Engineer: A phenylalanine on a loop stands out at this site on the bacterial endolytic peptidoglycan transglycosylase RlpA.

The target is MPFARFAALAVLAVALSGCASRGGPPGEGWGTEAPSDSGPAAHEAREIGRGLASWYGEPHHGRRTANGEVFDMNTLTAAHKTLPFGTRVRVENPATGQAVVVRINDRGPFRPGRVIDLSRAAAERIGLVQAGVAPVVLYAAD

The starting minibinder, 80 residues long, is EDEDIEEFIAEPPETREEAYRFLRALMSRAEKQSPEDAEELREIARRLRRAISDSELREAASMLRRFAYDVLGFGEEEAQ

Predicted starting complex, target first:
């Protein structure tokens, strides 16, 4: 529904001066961009996925991840099938109400239904270690 | 086939030829397990085919190794 608040009023004095460079009426771009409408600034980042999360630790600790880093299970990192390396993801565990931000540095998991594989440290932050596998919601983070 | 998988879990493939040998061994096992497992592996195979740089090849090879762990259970002492 295009709210054409295209106040046509501005166009006239400029219609002709439409200038080779100036096309139709300028939108109300300045000052009316929807930043105020999308303004819950908190952590309400766009949801980018949901599914089962698991975690990984000692069998992988000290080995190189898919991006070439040495995996350190004590840092806040995760594996994801497709997100660019370096992407920050907020992982929320609805069962505990806790969340953690991780940096993607690896690829996987490849088990059906699993969308992210957390370092041990990240899993501890959201109470996932005991469960082993639990549903989570992923949000883009800064 | 399993011997190739064990080899490349221990020492990641360094060439396209080795990566394709690893993929072939994994595919043989995945097809015996389920069509869904084989389809997951085909996605990795598409990435391997598109890989041009060393880093793209390393990424695809790492995905093959993770598939061996996650789906086929290689290298896990206490699989869930």
């Amino acid at each position: 529904m295009p709210f054409a608040r295209f106040a046509a009023l501005a166009v006239l004095a400029v219609a002709l001066s439409g200038c080779a460079s100036r096309g139709g009426p300028p939108g109300e771009g300045w000052g009316t961009e929807a930043p105020s409408d999308s303004g819950p600034a908190a952590h309400e980042a766009r949801e980018i996925g949901r599914g089962l999360a698991s975690w990984y630790g000692e069998p992988h600790h000290g080995r190189r991840t898919a991006n070439g880093e040495v995996f350190d299970m004590n840092t806040l990192t995760a594996a994801h099938k497709t997100l660019p390396f370096g992407t920050r993801v907020r992982v929320e565990n609805p069962a505990t109400g806790q969340a953690v931000v991780v940096r993607i540095n690896d690829r996987g998991p490849f088990r059906p239904g699993r969308v992210i594989d957390l370092s041990r440290a990240a899993a501890e932050r959201i109470g996932l270690v005991q469960a082993g596998v639990a549903p989570v919601v992923l949000y883009a983070a800064d | 086939e399993d011997e190739d998988i064990e080899e490349f879990i221990a020492e990641p493939p360094e060439t396209r030829e080795e990566a394709y040998r690893f993929l072939r061994a994994l595919m043989s096992r995945a097809e015996k397990q389920s069509p869904e497992d084989a389809e997951e592996l085909r996605e990795i195979a598409r990435r391997l085919r598109r890989a041009i740089s060393d880093s793209e090849l390393r990424e695809a090879a790492s995905m093959l190794r993770r598939f061996a762990y996650d789906v086929l259970g290689f290298g896990e002492e206490e699989a869930q």

How do they meet?

Analyst: The binder's third and fourth helices gather around that ring, the target's Phe110, with charged target residues such as Arg107 and Asp117 nearby. All structures and binding effects here are computed estimates, untested by experiment.

Engineer: The first round is Ile44Thr+Arg58Lys+Gln80Leu. Ile44 rests on the target's Phe110, Arg58 grazes its Thr65, Ala66 and Gly68, and Gln80 has no lasting contact. What is your verdict?

Analyst: Unfavourable; predicted binding goes down. No reliable pose emerges. Polar threonine may cover the ring poorly, but the edits can't be separated.

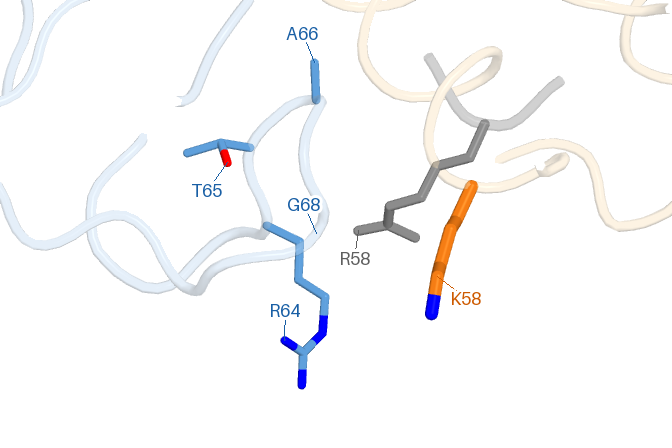
Arg58Lys, laid onto the earlier pose near target Thr65, Ala66 and Gly68, with the old side chain gray, the new one orange and target residues blue. In every panel, a dashed line is a polar contact in that particular model; the description keeps to bonds found in a majority of the models.

Engineer: Does Met63Arg help or hurt? Met63, in the fourth helix, lies against the target's Arg107 and Phe110.

Analyst: It hurts predicted binding badly, leaving the placement uncertain. Arginine probably brings an unwelcome positive charge to a greasy spot beside target Arg107.

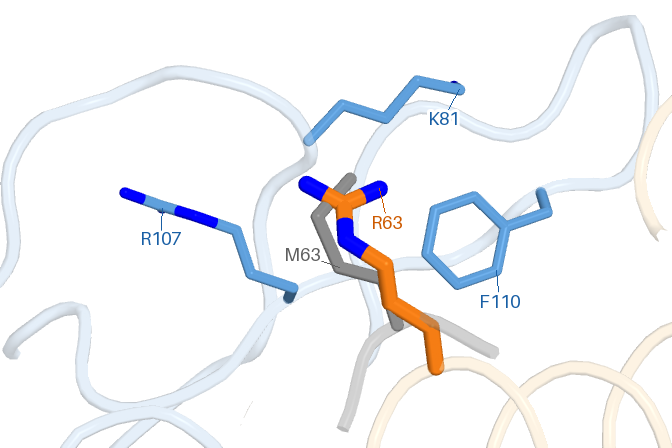
Met63Arg with target Lys81, Arg107 and Phe110.

Engineer: Arg58Trp+Ser62Glu+Arg65Gln changes that grazing arginine, a serine against target Ala66, and an arginine against target Arg63. If built, would it beat the current lead?

Analyst: Probably not; it is predicted to fall far short. It has no dependable pose. Larger side chains at 58 and 62 might crowd the target's loop, though no single edit can be blamed.

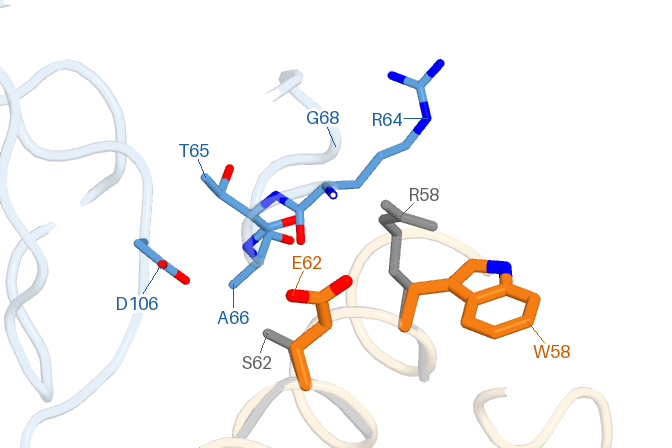
Ser62Glu and Arg58Trp, laid onto the earlier pose near target Arg64, Thr65 and Ala66.

Engineer: Phe67 and Val71 both touch the target's Phe110. With Phe67Val+Val71Ile, would the complex be more or less stable?

Analyst: Less stable, as modelled, and the pose is doubtful. Both replacements are hydrophobic, so shape may matter: isoleucine's extra carbon is unlikely to replace a lost ring.

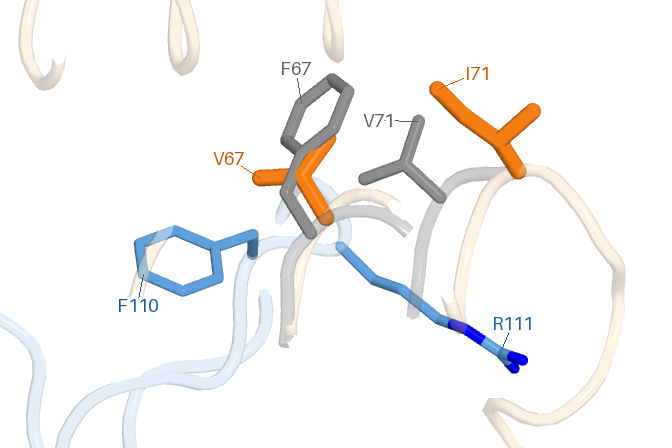
Val71Ile and Phe67Val, laid onto the earlier pose near target Phe110 and Arg111.

Engineer: Arg66 forms salt bridges with the target's Asp106 and Asp117 and touches its Phe110. A colleague expects Arg66Lys to bind more poorly. Is that so?

Analyst: No, it is predicted to bind more strongly, and it becomes the current lead. Lysine gives up target Asp106, keeps Asp117 and Phe110, and adds packing on Tyr56. Its slimmer tip may fit better among the rings while still supplying the charge.

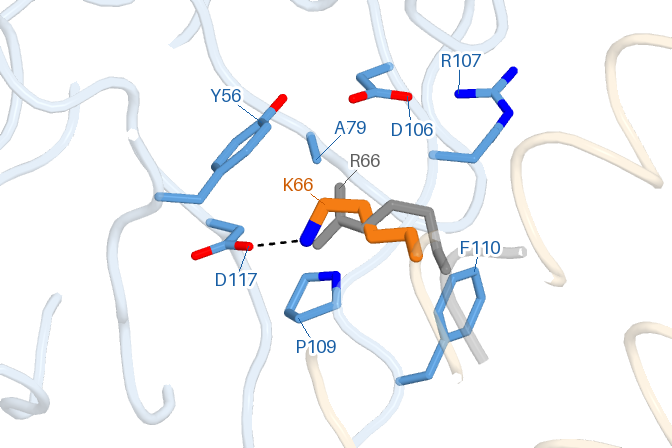
Arg66Lys with target Tyr56, Asp106, Phe110 and Asp117.

Engineer: What is your verdict on Arg65Gly+Phe67Val+Asp70Asn? Arg65 now hydrogen-bonds to target His60 and the Pro59 backbone, besides touching Arg63. Phe67 meets target Phe110, and Asp70 bonds to that residue's backbone.

Analyst: Very unfavourable; predicted binding drops sharply. The docking is unresolved. Glycine could loosen the helix while valine uncovers the target's ring, but their shares are unknown.

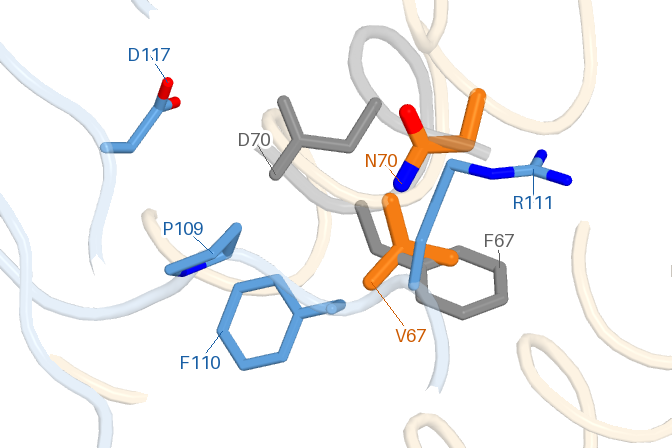
Asp70Asn and Phe67Val, laid onto the earlier pose near target Phe110, Arg111 and Asp117.

Engineer: In Ala10Gly+Tyr69Met, the alanine just brushes target Arg63, and the tyrosine lies on target Pro59 and His60. Help or hurt?

Analyst: It helps greatly in the prediction, and both edits carry forward. Gly10 makes no lasting contact, while Met69 covers target Pro59, His60 and Arg63. Binder Lys66 and Asp70 now reach His60 too, though Asp70 loses its bond to the Phe110 backbone. Flexible methionine may let the helix settle better, but glycine could contribute.

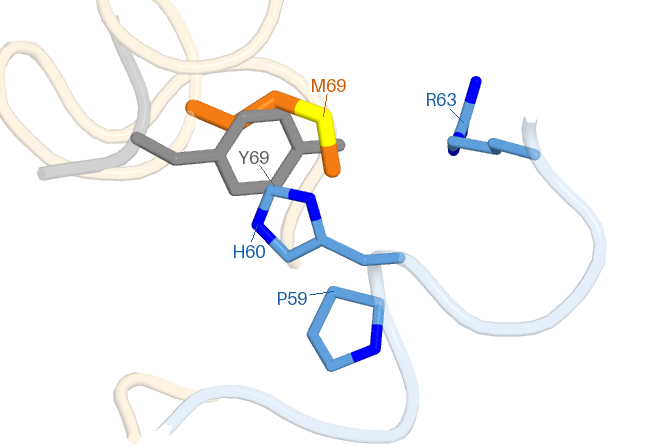
Tyr69Met with target Pro59, His60 and Arg63.

Engineer: Would Arg65Asn+Lys66Asn beat the current lead? Arg65 touches target Arg63 and bonds to the Arg64 backbone; Lys66 meets target His60, Phe110 and Asp117.

Analyst: Probably not; it is expected to fall well short. Asn65 loses touch, and Asn66 hydrogen-bonds to target Asp106 and the Arg107 backbone. Those bonds seem a poor trade for a salt bridge and the packing of long side chains.

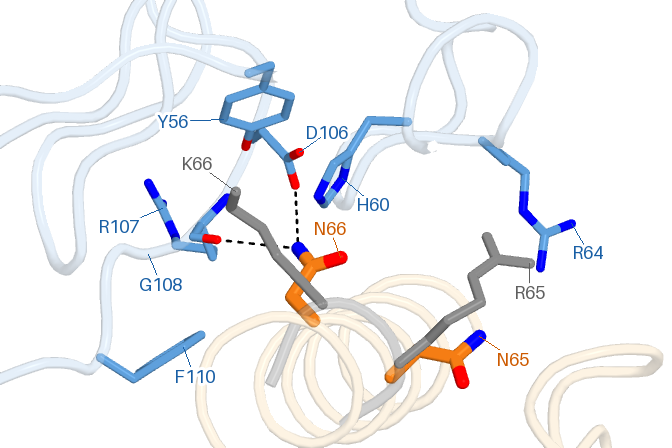
Lys66Asn and Arg65Asn with target His60, Arg64, Asp106, Arg107 and Phe110.

Engineer: Gly73 sits in the loop after the fourth helix, without steady target contact. Is the complex more or less stable with Gly73Phe?

Analyst: Much less stable, by prediction. Phenylalanine finds no partner, and the binder shifts: Lys66 and Asp70 lose target His60, and Met69 loses target Arg63. Glycine may permit a turn that other residues resist.

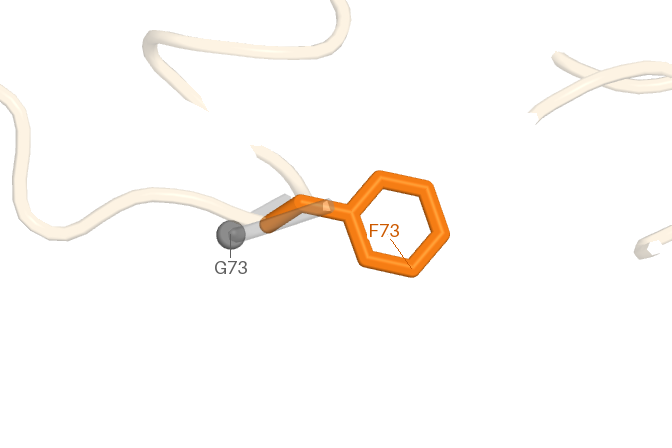
Gly73Phe, with no target residue close enough to draw.

Engineer: Neither Arg58 nor Leu72, both in the fourth helix, now holds the target. My colleague expects weaker binding from Arg58His+Leu72Gly. Do you agree?

Analyst: Yes, it is predicted to be far weaker. His58 gains contacts with target Arg64, Thr65 and Ala66, and some backbone bonds appear elsewhere, while Gly72 stays unengaged. But binder Ser62 loses its bond to Ala66, Lys66 leaves His60, and Met69 leaves Arg63. Removing leucine may weaken the helix's support.

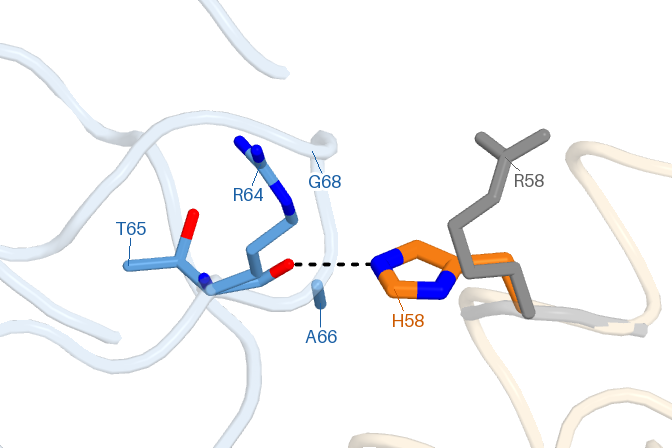
Arg58His with target Arg64, Thr65, Ala66 and Gly68.

Engineer: Ile9's backbone bonds to target Arg63, and Met63 still lies on target Arg107 and Phe110. Your verdict on Ile9Gln+Met63Ile?

Analyst: Strongly unfavourable for predicted binding. No trustworthy pose remains. Branched isoleucine may lack methionine's reach, although the edit at 9 could also disturb the fold.

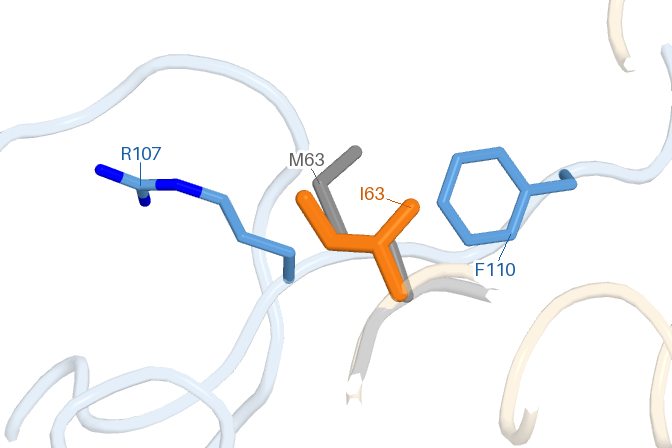
Met63Ile with target Arg107 and Phe110.

Engineer: Does Phe67Leu, on its own, help or hurt? The old ring sits against target Phe110.

Analyst: It hurts, according to the prediction. Leucine still touches target Phe110, so contact alone isn't enough. A broad aromatic surface probably fits better, consistent with the valine variants.

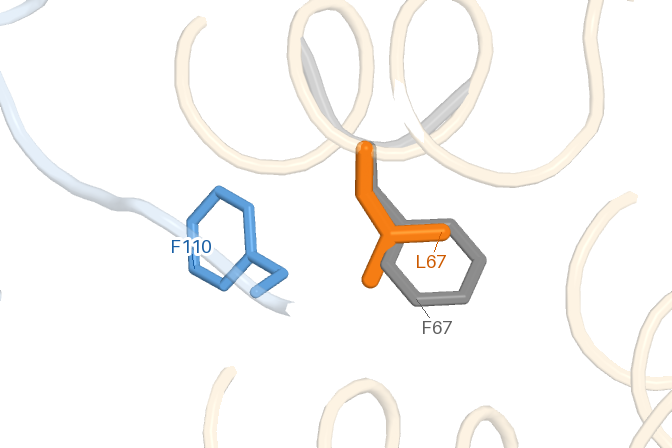
Phe67Leu with target Phe110.

Engineer: Glu76, in the binder's tail, has no regular partner on the target. Would Glu76Gln beat the current lead?

Analyst: Probably not; they are predicted to be about even, so it isn't kept. Glutamine reaches target Pro59, but a touch from a presumably mobile tail seems worth little.

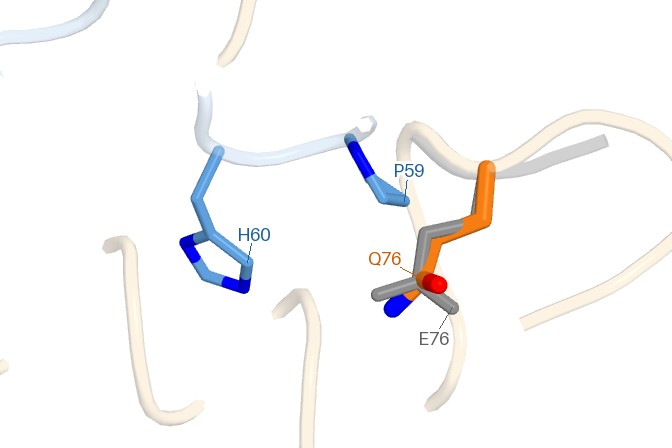
Glu76Gln with target Pro59 and His60.

Engineer: Ile44 touches target Phe110. Asp70 hydrogen-bonds to target His60 and, through its backbone, Arg111, while sitting near Asp117. More or less stable with Ile44Val+Asp70Ser?

Analyst: The modelled complex is far less stable, with no clear placement. Both side chains shrink, which could cost packing on the ring, the histidine bond, or both.

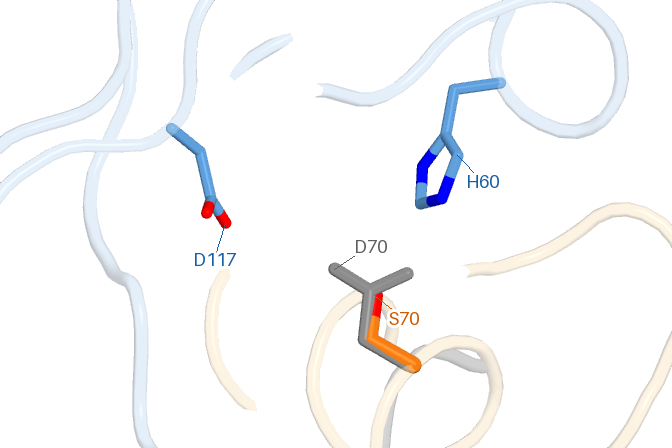
Asp70Ser with target His60 and Asp117.

Engineer: In Ala25Leu+Arg58His+Ser62Ala, only the serine steadily touches the target, packing on Ala66 and bonding to its backbone. Is my colleague right to expect poorer binding?

Analyst: No, predicted binding is stronger, and all three edits join the current lead. Ala62 still meets target Ala66, without the hydrogen bond; Leu25 and His58 make no lasting contact. The contacts don't explain the gain. Alanine may steady its helix, or leucine the fold.

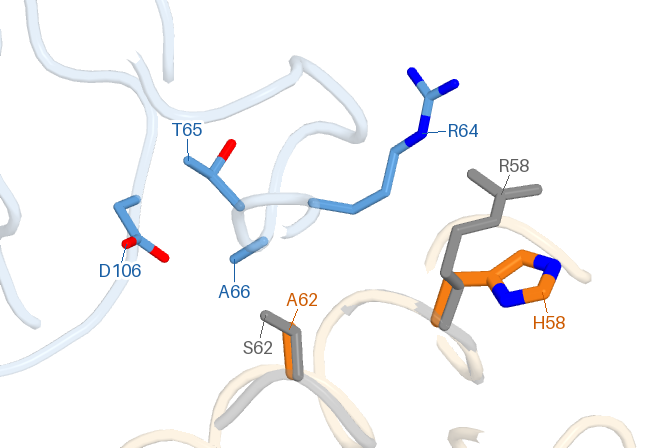
Ser62Ala and Arg58His with target Arg64, Thr65, Ala66 and Asp106.

Engineer: What about Met63Tyr+Met69Ile+Glu77Ile? Met63 meets target Arg107 and Phe110, Met69 spans target Pro59, His60 and Arg63, and Glu77 now touches Pro59.

Analyst: The verdict is very unfavourable; expected binding falls steeply. The pose is unreliable. Both methionine sites may need a flexible, unbranched chain, though neither is isolated here.

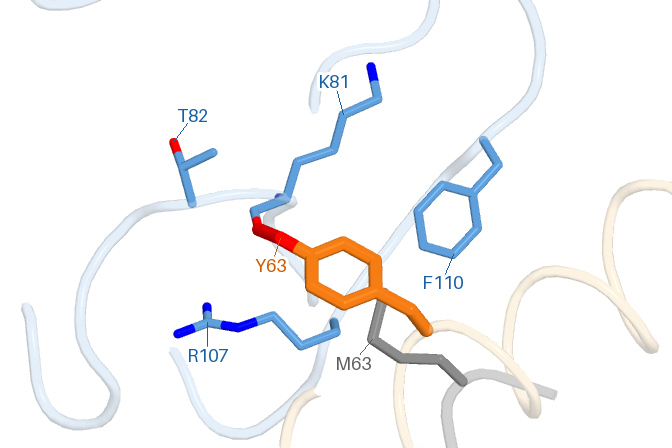
Met63Tyr with target Lys81, Arg107 and Phe110.

Engineer: Met69Tyr+Asp70Trp+Glu77Trp changes the residues along the target's Pro59 and His60, including the aspartate bonded to that histidine. Help or hurt?

Analyst: It hurts severely in the model, which cannot place the binder with confidence. Tyrosine at 69 docked before, so crowding by tryptophan, especially at 70, is a plausible contributor.

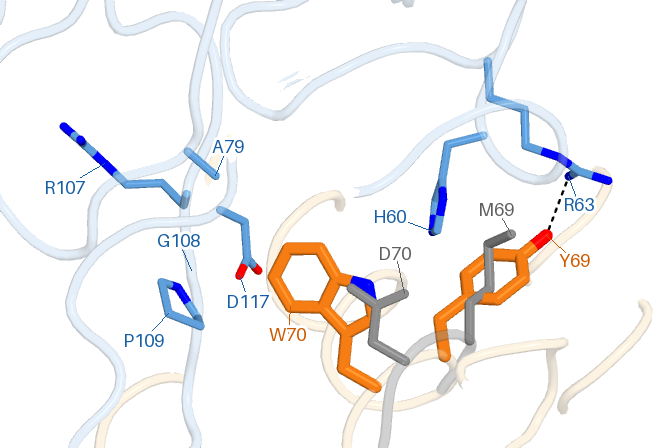
Asp70Trp and Met69Tyr with target His60, Arg63, Pro109 and Asp117.

Engineer: Arg47, in the third helix, sits near the like-charged target Arg107. Would Arg47Lys outdo the current lead?

Analyst: Probably not; the prediction has them level, and arginine stays. Lysine leaves a positive charge in the same neighbourhood, so any repulsion presumably persists.

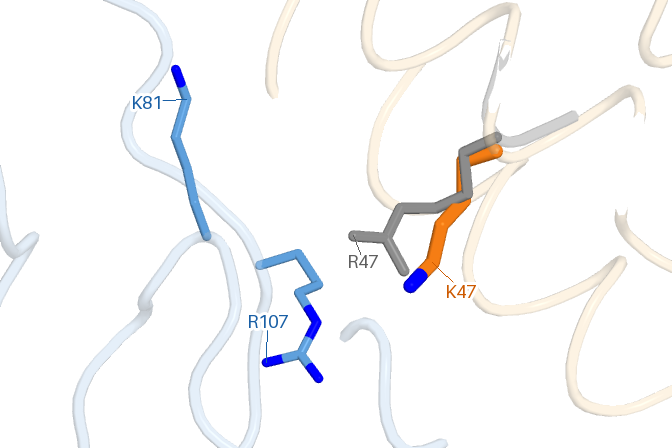
Arg47Lys with target Lys81 and Arg107.

Engineer: Arg65 rests against target Arg63 despite their matching charges. Would Arg65Asp make the complex more or less stable?

Analyst: Less stable, as computed. Aspartate forms no salt bridge or other steady contact, and binder Ile9 loses its backbone bond to target Arg63. As with asparagine, the chain is probably too short; arginine's packing appears to outweigh the repulsion.

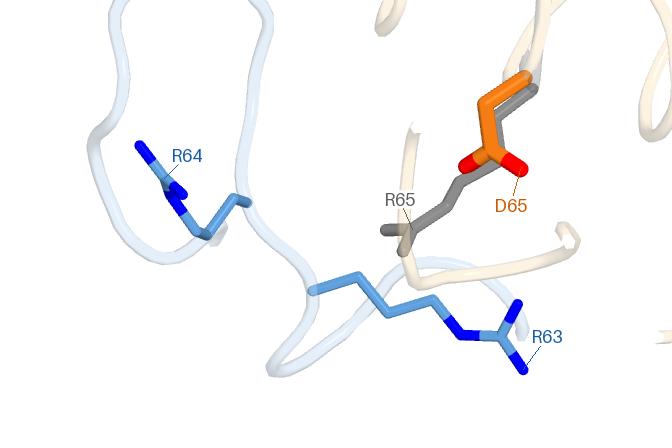
Arg65Asp with target Arg63 and Arg64.

Engineer: Which design comes out best overall?

Analyst: The one carrying Ala10Gly+Ala25Leu+Arg58His+Ser62Ala+Arg66Lys+Tyr69Met. It is predicted to bind far better than the start, with a confidently modelled interface.

Its sequence is EDEDIEEFIGEPPETREEAYRFLRLLMSRAEKQSPEDAEELREIARRLRRAISDSELHEAAAMLRKFAMDVLGFGEEEAQ

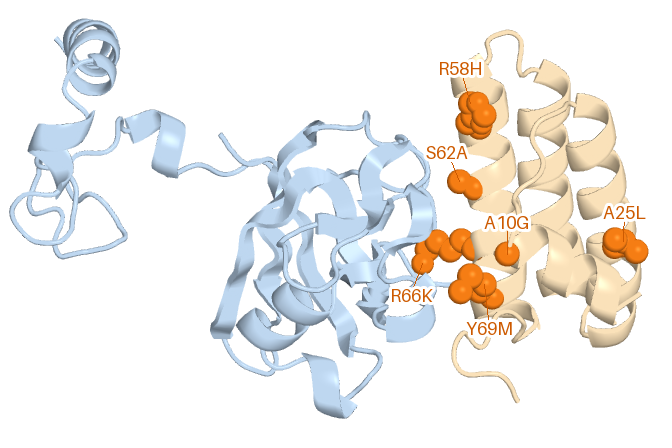
The whole final complex, with the target pale blue, the binder pale orange and side chains that differ from the start as orange spheres.

Engineer: So what does this target want from a binder?

Analyst: The predictions favor a hydrophobic cradle for target Phe110, made from binder Ile44, Met63, Phe67 and Val71, with the clearest evidence for methionine at 63 and a ring at 67. They favor lysine at 66, lying among the target's aromatic residues and pairing with its Asp117. Binder Glu40 and Glu59 meet target Lys81 and Arg107, though neither is varied here.

Along the target's Pro59, His60 and Arg63, they favor a long arginine at binder position 65 and, less certainly because those edits come in groups, flexible methionine at 69 and hydrogen-bonding aspartate at 70. A small residue at 62 appears to suit target Ala66.

They argue against positive charge at binder position 63, short side chains at 65 and 66, and bulk at 73, and more tentatively against bulk at 62 or 70 and glycine within the fourth helix.